# Fitting a minibinder to a LytTR family protein

A methionine, its side chain long, flexible and oily, sits among the helical residues of this binding site. It belongs to the target, a LytTR family transcriptional regulator DNA-binding domain-containing protein from Eubacteriales.

The target sequence: MVENNVESVRENDRYLEAIINRKKRTIPIASIEYVESRGRKIVLHLGCGEMTFYSKISEIEEKLVNNGFVRVHQSFMVRMADISKISRTAIKCGKIEVPVSRRYYGELRKILE

The 69-residue starting minibinder: EDREEIFRRFRRYFARRFRALLASSGRSSRAFRSFFQQMRSYARGLPPQRRRRMRRLIRRFIRELRRAQ

In silico complex, binder last:
Amino acid sequence: MVENNVESVRENDRYLEAIINRKKRTIPIASIEYVESRGRKIVLHLGCGEMTFYSKISEIEEKLVNNGFVRVHQSFMVRMADISKISRTAIKCGKIEVPVSRRYYGELRKILE
Amino acid sequence: EDREEIFRRFRRYFARRFRALLASSGRSSRAFRSFFQQMRSYARGLPPQRRRRMRRLIRRFIRELRRAQ
């Protein structure tokens, strides 16, 4: 077995850790479609379901910024590769559309240029 | 078609960031590792044709970085 094959498998190692029902859980970042903040809770949207836990979106942002996500609203982060349209008020990504707040649109304009 | 335009814009965005990192006086291997991790993470979410195009860009930037060291 050649070592090159082992190294390519490791690209899927990145995980988010969360406390859910008083247990530590690990969530593959690749399984997350988008992130939503609802009050004091984070909702991870995973395609076939959701995971919800107490946290702040800024803490999630720190963990996801190098993993292909961008913050678009005080309450939303989306995966950059899923973006199909960006406007001043909304981003279409995958089959959903999330709002863009004016505060975050300035950063997104850098990509639009 | 909107996806292709967004993809082209992301490629330009990563190119600008790479040039800025090369030009910074505080160039660090951690900053470049983080940047390439972000590029690879973006590429991983793309359909196969666009993913291949992004991977070629990553390889080109790595070669440019090696020449600049």

Structures and binding changes alike were computed rather than measured.

At the start, that methionine, the target's Met80, met the binder's Phe10, Gln38 and Tyr42. The binder's first helix also lay against the target's Ile83, Ser84 and Lys110 through Glu113, while its second reached Arg14, Val65 through Asn67, and Ala81. Each trial altered the template, meaning the best design so far. Substitutions always refer to the binder.

## 1. Position 46

I'd call lysine in place of Leu46 a heavy loser for predicted binding. This loop leucine had rested on the target's Ala81, and with lysine the model found no reliable bound arrangement. An alanine's methyl group offers nothing to a positive charge, so the spot probably called for a nonpolar partner. The template stood.

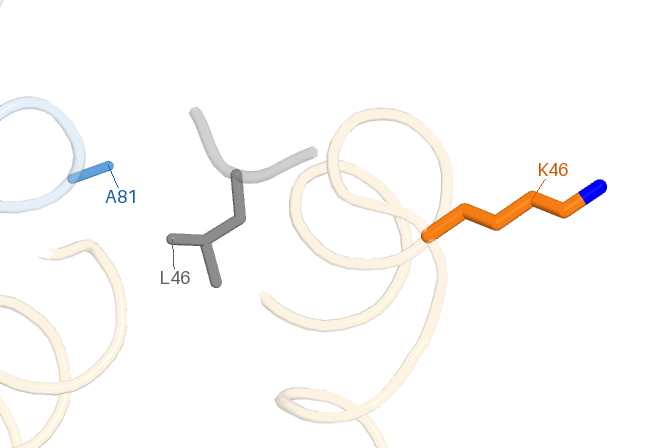
Lysine in place of Leu46 near the target's Ala81, overlaid on the earlier pose, with the old side chain gray, the new one orange and target residues blue. Dashes in these pictures mark polar contacts in a single prediction; the discussion ignores those that don't recur across predictions.

## 2. Positions 9, 37 and 45

When methionine in place of Arg9, glutamate in place of Gln37 and serine in place of Gly45 entered the template, predicted binding weakened sharply. Arg9 had hydrogen-bonded to the backbone of the target's Leu112, Gln37 had bonded to its Asn67, and Gly45 had grazed its Ala81 and Asp82. No convincing complex emerged to show which substitution mattered, and none was kept.

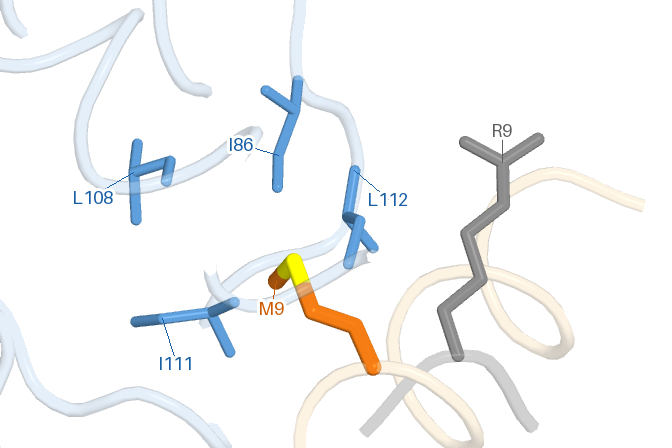
Methionine in place of Arg9, with the target's Ile86, Leu108, Ile111 and Leu112.

## 3. Position 9

With lysine in place of Arg9, predicted affinity improved. Arginine had packed on the target's Leu112 and bonded to its backbone; lysine gave up the bond but lay against both Ile111 and Leu112. Its slimmer chain may have suited that nonpolar pair while preserving the charge.

On the second helix, the binder's Gln38 traded its contacts with the target's Val65 backbone and Met80 for a hydrogen bond to Asn66, which Gln37 now touched too. This design became the template.

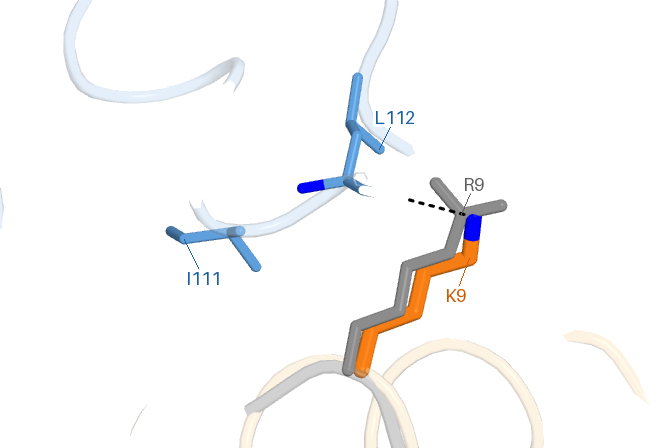
Lysine in place of Arg9, with the target's Ile111 and Leu112.

## 4. Positions 38, 42 and 62

For alanine in place of Gln38, phenylalanine in place of Tyr42 and glutamate in place of Ile62, the model expected binding to hold. Ala38 still touched the target's Asn66 and bonded to it backbone to backbone, which requires no polar side chain. Phe42 retained the packing on the target's Met80 and Ala81, and position 62 stayed clear of the interface. Elsewhere, the binder's Glu1 gained a salt bridge to the target's Arg109, but Lys9 drew near that same positive charge. The template was unchanged.

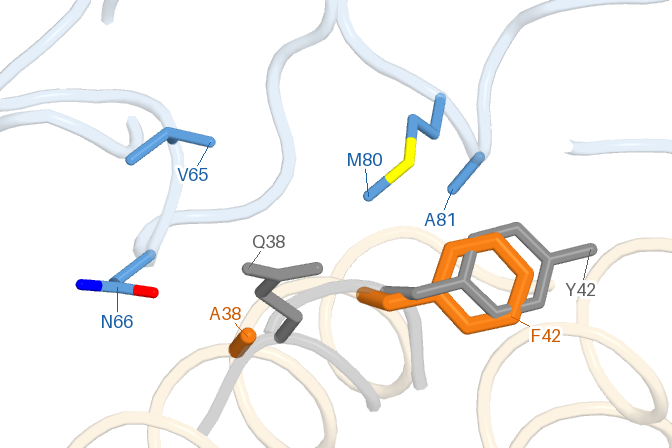
Phenylalanine in place of Tyr42 and alanine in place of Gln38, with the target's Val65, Asn66, Met80 and Ala81.

## 5. Position 31

Versus the template, glutamate in place of Ala31 was predicted to bind about equally well. Neither residue at this second-helix position touched the target steadily, which probably explained the tolerance. The substitution was dropped, though the model showed something instructive: the binder's Arg44 came close to the target's Arg14, pairing like charges.

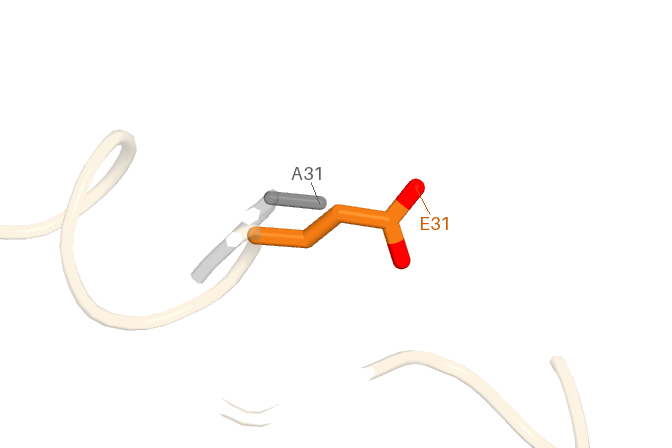
Glutamate in place of Ala31, with no target residue near enough to draw.

## 6. Positions 6, 10 and 46

Proline in place of Ile6, glutamate in place of Phe10 and phenylalanine in place of Leu46 shifted predicted binding very unfavorably, leaving no dependable pose. Ile6 had covered the target's Ile83 through Lys85, Phe10 its Met80, Ile83 and Ile111, and Leu46 its Ala81. Proline disrupts helices, and glutamate is costly to bury among oily side chains. Either could have contributed, as could the larger loop residue. All were discarded.

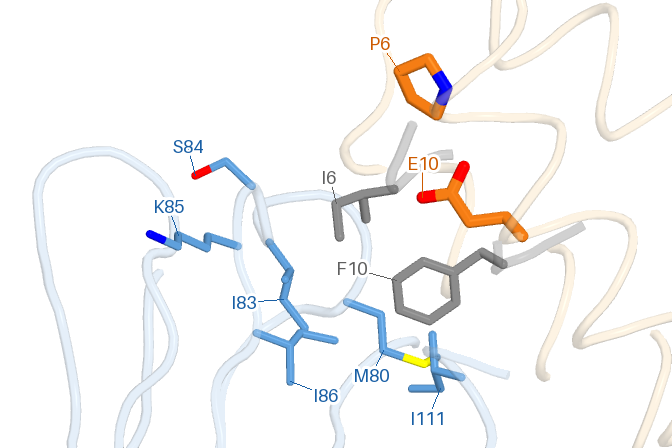
Glutamate in place of Phe10 and proline in place of Ile6, overlaid on the earlier pose, with target residues including Met80, Ile83, Ser84 and Ile111.

## 7. Positions 9, 13 and 41

I'd call valine in place of Lys9, valine in place of Tyr13 and threonine in place of Ser41 a badly losing set for predicted binding. The model could not place this variant with confidence. Lys9 and Tyr13 had spanned the target's Lys110 through Leu112, and Ser41 had bonded to its Asn66 backbone. Valine may have lacked the reach, and all three replacements branch near the backbone, which helices tend to disfavor. The template stayed.

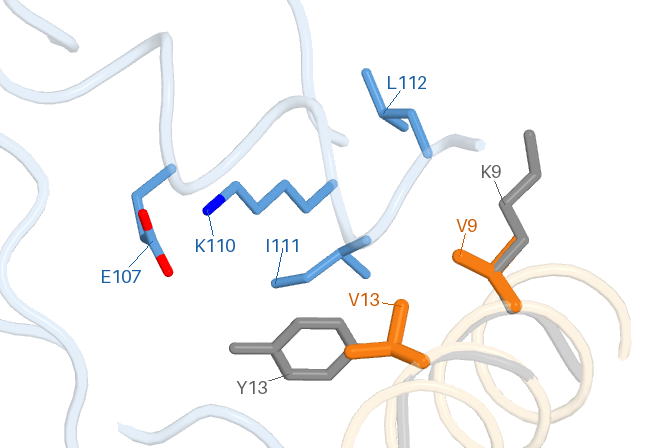
Valines in place of Tyr13 and Lys9, overlaid on the earlier pose, with the target's Glu107, Lys110, Ile111 and Leu112.

## 8. Position 41

When tyrosine in place of Ser41 was introduced, predicted binding weakened. Tyrosine still packed on the target's Asn67 but lost serine's hydrogen bond to the Asn66 backbone. The binder shifted, and its Gln38 also lost its bond to Asn66 while gaining contact with the target's Met80. The ring was probably too large to hold a hydroxyl where serine had. Serine was retained.

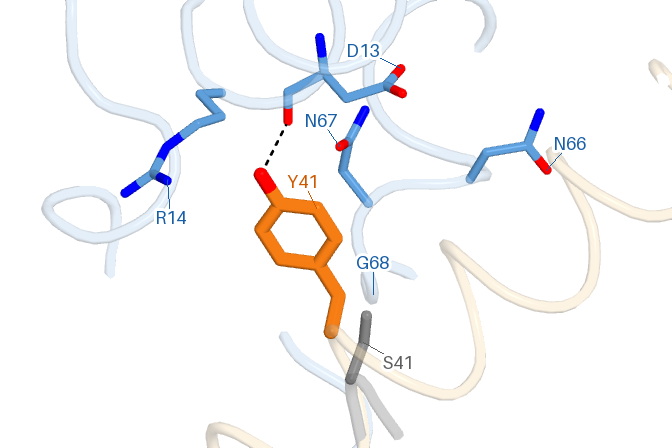
Tyrosine in place of Ser41, with the target's Asp13, Arg14, Asn66, Asn67 and Gly68.

## 9. Positions 10, 44 and 65

After isoleucine in place of Phe10, aspartate in place of Arg44 and tyrosine in place of Leu65, predicted affinity improved. Ile10 kept contact with the target's Met80 but no longer reached its Ile83 or Ile111. Where Arg44 had made no steady contact, Asp44 formed a salt bridge with the target's Arg14. Tyr65, on the third helix, remained off the interface, and Gln38 gained packing on the target's Val65.

The charge reversal is an appealing explanation, but no variant isolated it. All three substitutions passed into the new template.

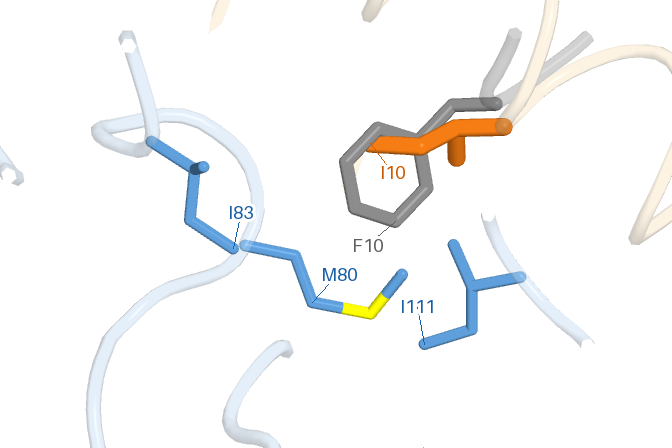
Isoleucine in place of Phe10, with the target's Met80, Ile83 and Ile111.

## 10. Positions 6, 10 and 38

For lysine in place of Ile6, threonine in place of Ile10 and phenylalanine in place of Gln38, the model expected binding to fall steeply. It settled on no trustworthy complex. The isoleucines had supplied nonpolar cover for the target's Ile83 and Met80, and Gln38 had bonded to its Asn66. The set plausibly reversed what each patch preferred, putting polar groups against hydrophobic ones and a ring against an amide. It was rejected.

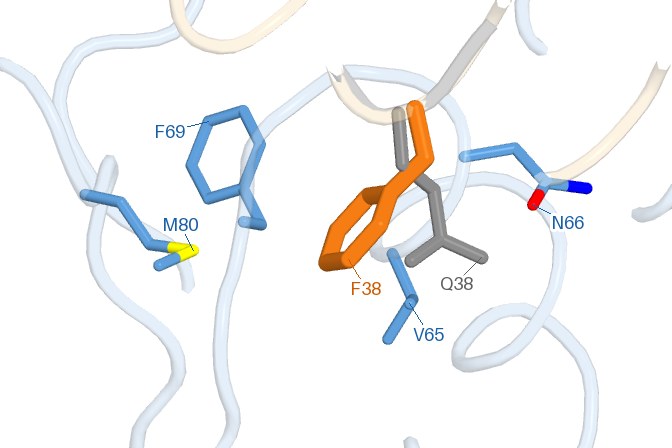
Phenylalanine in place of Gln38, overlaid on the earlier pose, with the target's Val65, Asn66, Phe69 and Met80.

## 11. Positions 16, 45 and 46

Versus the template, leucine in place of Arg16 with phenylalanines in place of Gly45 and Leu46 was predicted to bind far worse. No credible docking emerged. Leucine's side chain could not reproduce Arg16's hydrogen bond to the backbone of the target's Lys110, and adjacent rings may have crowded the target's Ala81, where glycine and leucine had fitted. Nothing was carried forward.

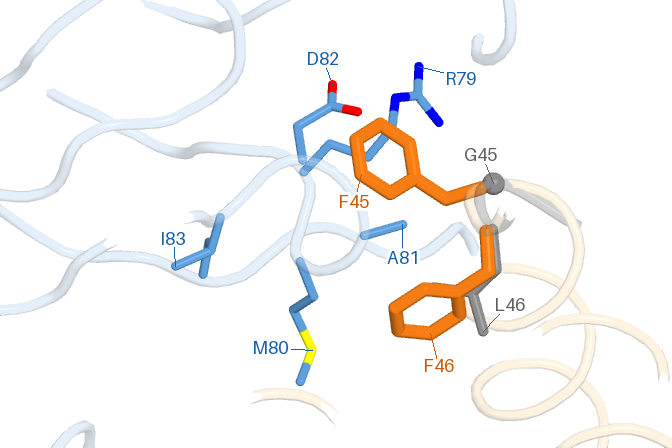
Phenylalanines in place of Gly45 and Leu46, overlaid on the earlier pose, with the target's Arg79 through Ile83.

## 12. Positions 9, 42 and 46

Asparagine in place of Lys9, leucine in place of Tyr42 and phenylalanine in place of Leu46 moved predicted binding strongly downward. Asn9 added a bond to the backbone of the target's Leu112, and Phe46 still touched its Ala81. However, Leu42 lost Ala81, the binder's Ile10 left the target's Met80 for Leu112, and its Ser34 and Gln37 let go of the target's Asn66. A new hydrogen bond apparently could not offset that wider loosening, and the template remained.

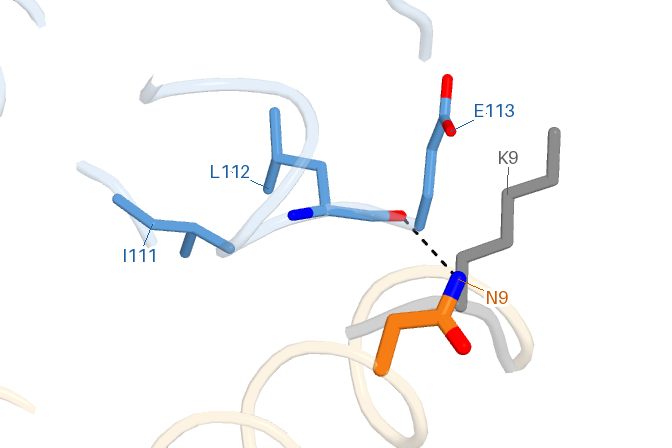
Asparagine in place of Lys9, with the target's Ile111, Leu112 and Glu113.

## 13. Position 42

I'd call phenylalanine in place of Tyr42 neutral for predicted binding. Both rings packed on the target's Met80 and Ala81, suggesting that the aromatic surface did the work and the hydroxyl added little. Tyrosine stayed in the template.

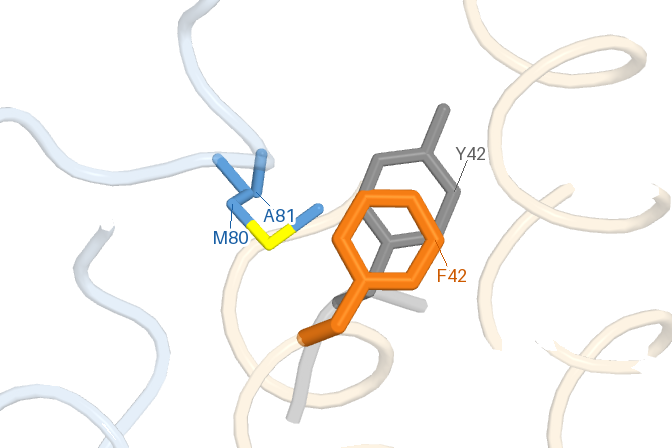
Phenylalanine in place of Tyr42, with the target's Met80 and Ala81.

## 14. Positions 16, 38 and 41

When leucine in place of Arg16, glycine in place of Gln38 and tyrosine in place of Ser41 were combined, predicted binding weakened greatly. Leu16 touched the target's Ile111 but lost the bond to its Lys110. Gly38 kept only a backbone bond to the target's Asn66, and Tyr41 lost serine's bond there while packing on Arg14 and Asn67. As with Tyr41 alone, the binder shifted; the other substitutions may have deepened the loss. None was adopted.

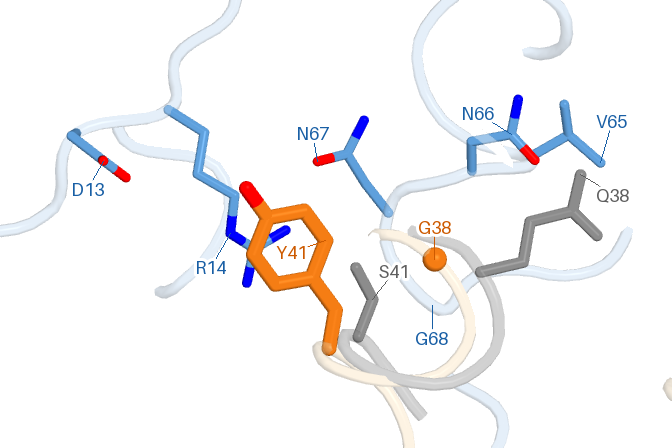
Tyrosine in place of Ser41 and glycine in place of Gln38, with target residues including Arg14, Val65, Asn66 and Asn67.

## 15. Position 40

With glutamine in place of Arg40, predicted affinity was essentially unchanged. Neither side chain at this second-helix position engaged the target steadily, so removing the positive charge apparently mattered little. The template kept arginine.

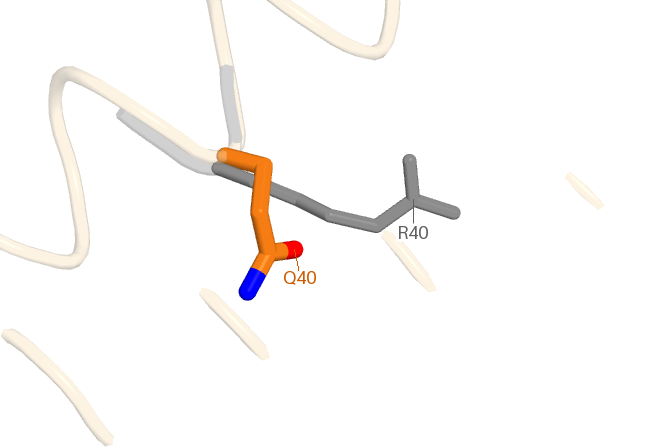
Glutamine in place of Arg40, with no target residue within drawing range.

## 16. Positions 13, 16 and 37

For phenylalanine in place of Tyr13, histidine in place of Arg16 and lysine in place of Gln37, the model expected a large fall in binding. Phe13 kept the target's Ile111 but exchanged Lys110 for Met80, while His16 lost steady contact altogether. Lys37 gained a salt bridge to the target's Asp13, yet neighboring Gln38 lost its bond to the target's Asn66. The losses seemingly outweighed the new charge pair, and the set was discarded.

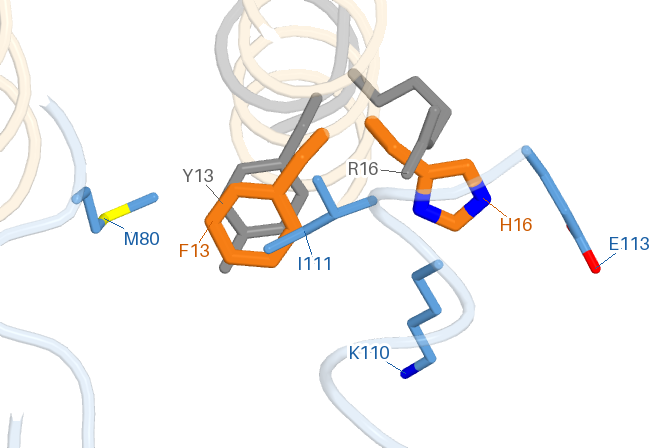
Phenylalanine in place of Tyr13 and histidine in place of Arg16, with the target's Met80, Lys110, Ile111 and Glu113.

## 17. Position 62

Versus the template, glutamate in place of Ile62 was predicted to bind about as well. This third-helix position made no lasting target contact with either residue, consistent with its tolerance in trial 4. The substitution was not kept.

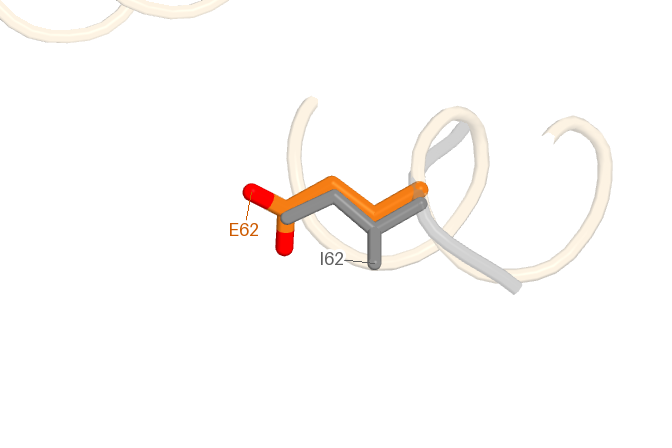
Glutamate in place of Ile62, with no target residue close enough to show.

## 18. Positions 9, 21 and 42

Arginine in place of Lys9, arginine in place of Leu21 and phenylalanine in place of Tyr42 shifted predicted binding far in the unfavorable direction, with no reliable complex. Phe42 alone had been neutral, pointing toward the arginines. Arg9 undid the earlier favorable substitution beside the target's Leu112. Leu21 had no steady target contact, though a charge there might have disturbed the binder's fold. The template stood.

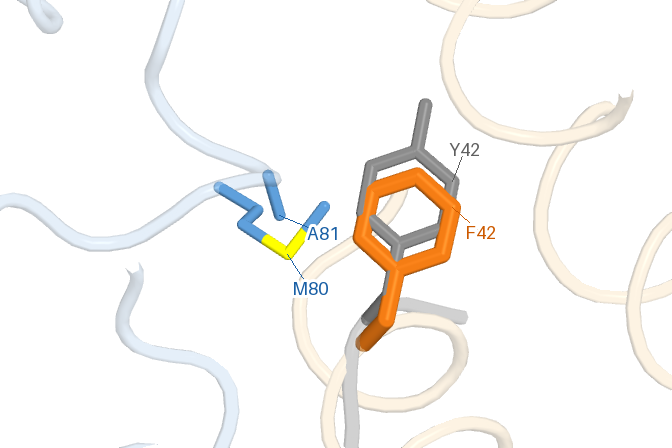
Phenylalanine in place of Tyr42, with the target's Met80 and Ala81.

## What the predictions favor

The best design came from trial 9. It carried lysine in place of Arg9, isoleucine in place of Phe10, aspartate in place of Arg44 and tyrosine in place of Leu65. Its interface was modelled with confidence, and it was predicted to bind better than the start.

Its sequence: EDREEIFRKIRRYFARRFRALLASSGRSSRAFRSFFQQMRSYADGLPPQRRRRMRRLIRRFIREYRRAQ

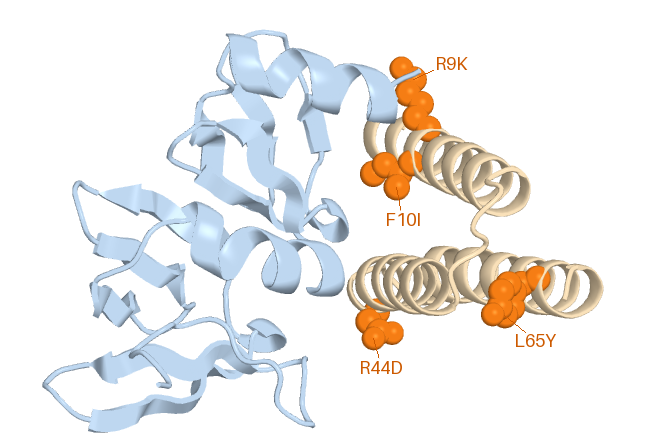
The whole final complex, with the target pale blue, the binder pale orange and side chains differing from the start as orange spheres.

The predictions favor nonpolar cover for the target's Met80, Ala81 and Ile83: hydrophobic residues at binder positions 6 and 10, either tyrosine or phenylalanine at 42, and leucine at 46. Along the target's Lys110 through Leu112, they favor lysine over arginine at 9, with Tyr13 packing and Arg16 bonding to the backbone.

The target's Asn66 and Asn67 suit polar partners, here the binder's Ser34, Gln37, Gln38 and a small Ser41, although one neutral set tolerated alanine at 38. Aspartate at 44 complements the target's Arg14, but its benefit was seen only in combination. Binder positions 31, 40 and 62 had little predicted effect.

The clearest things to avoid are lysine at 46 and tyrosine at 41, each unfavorable alone. Evidence from combined substitutions also cautions against phenylalanine at 46, polar residues at 6 and 10, and replacing Arg16.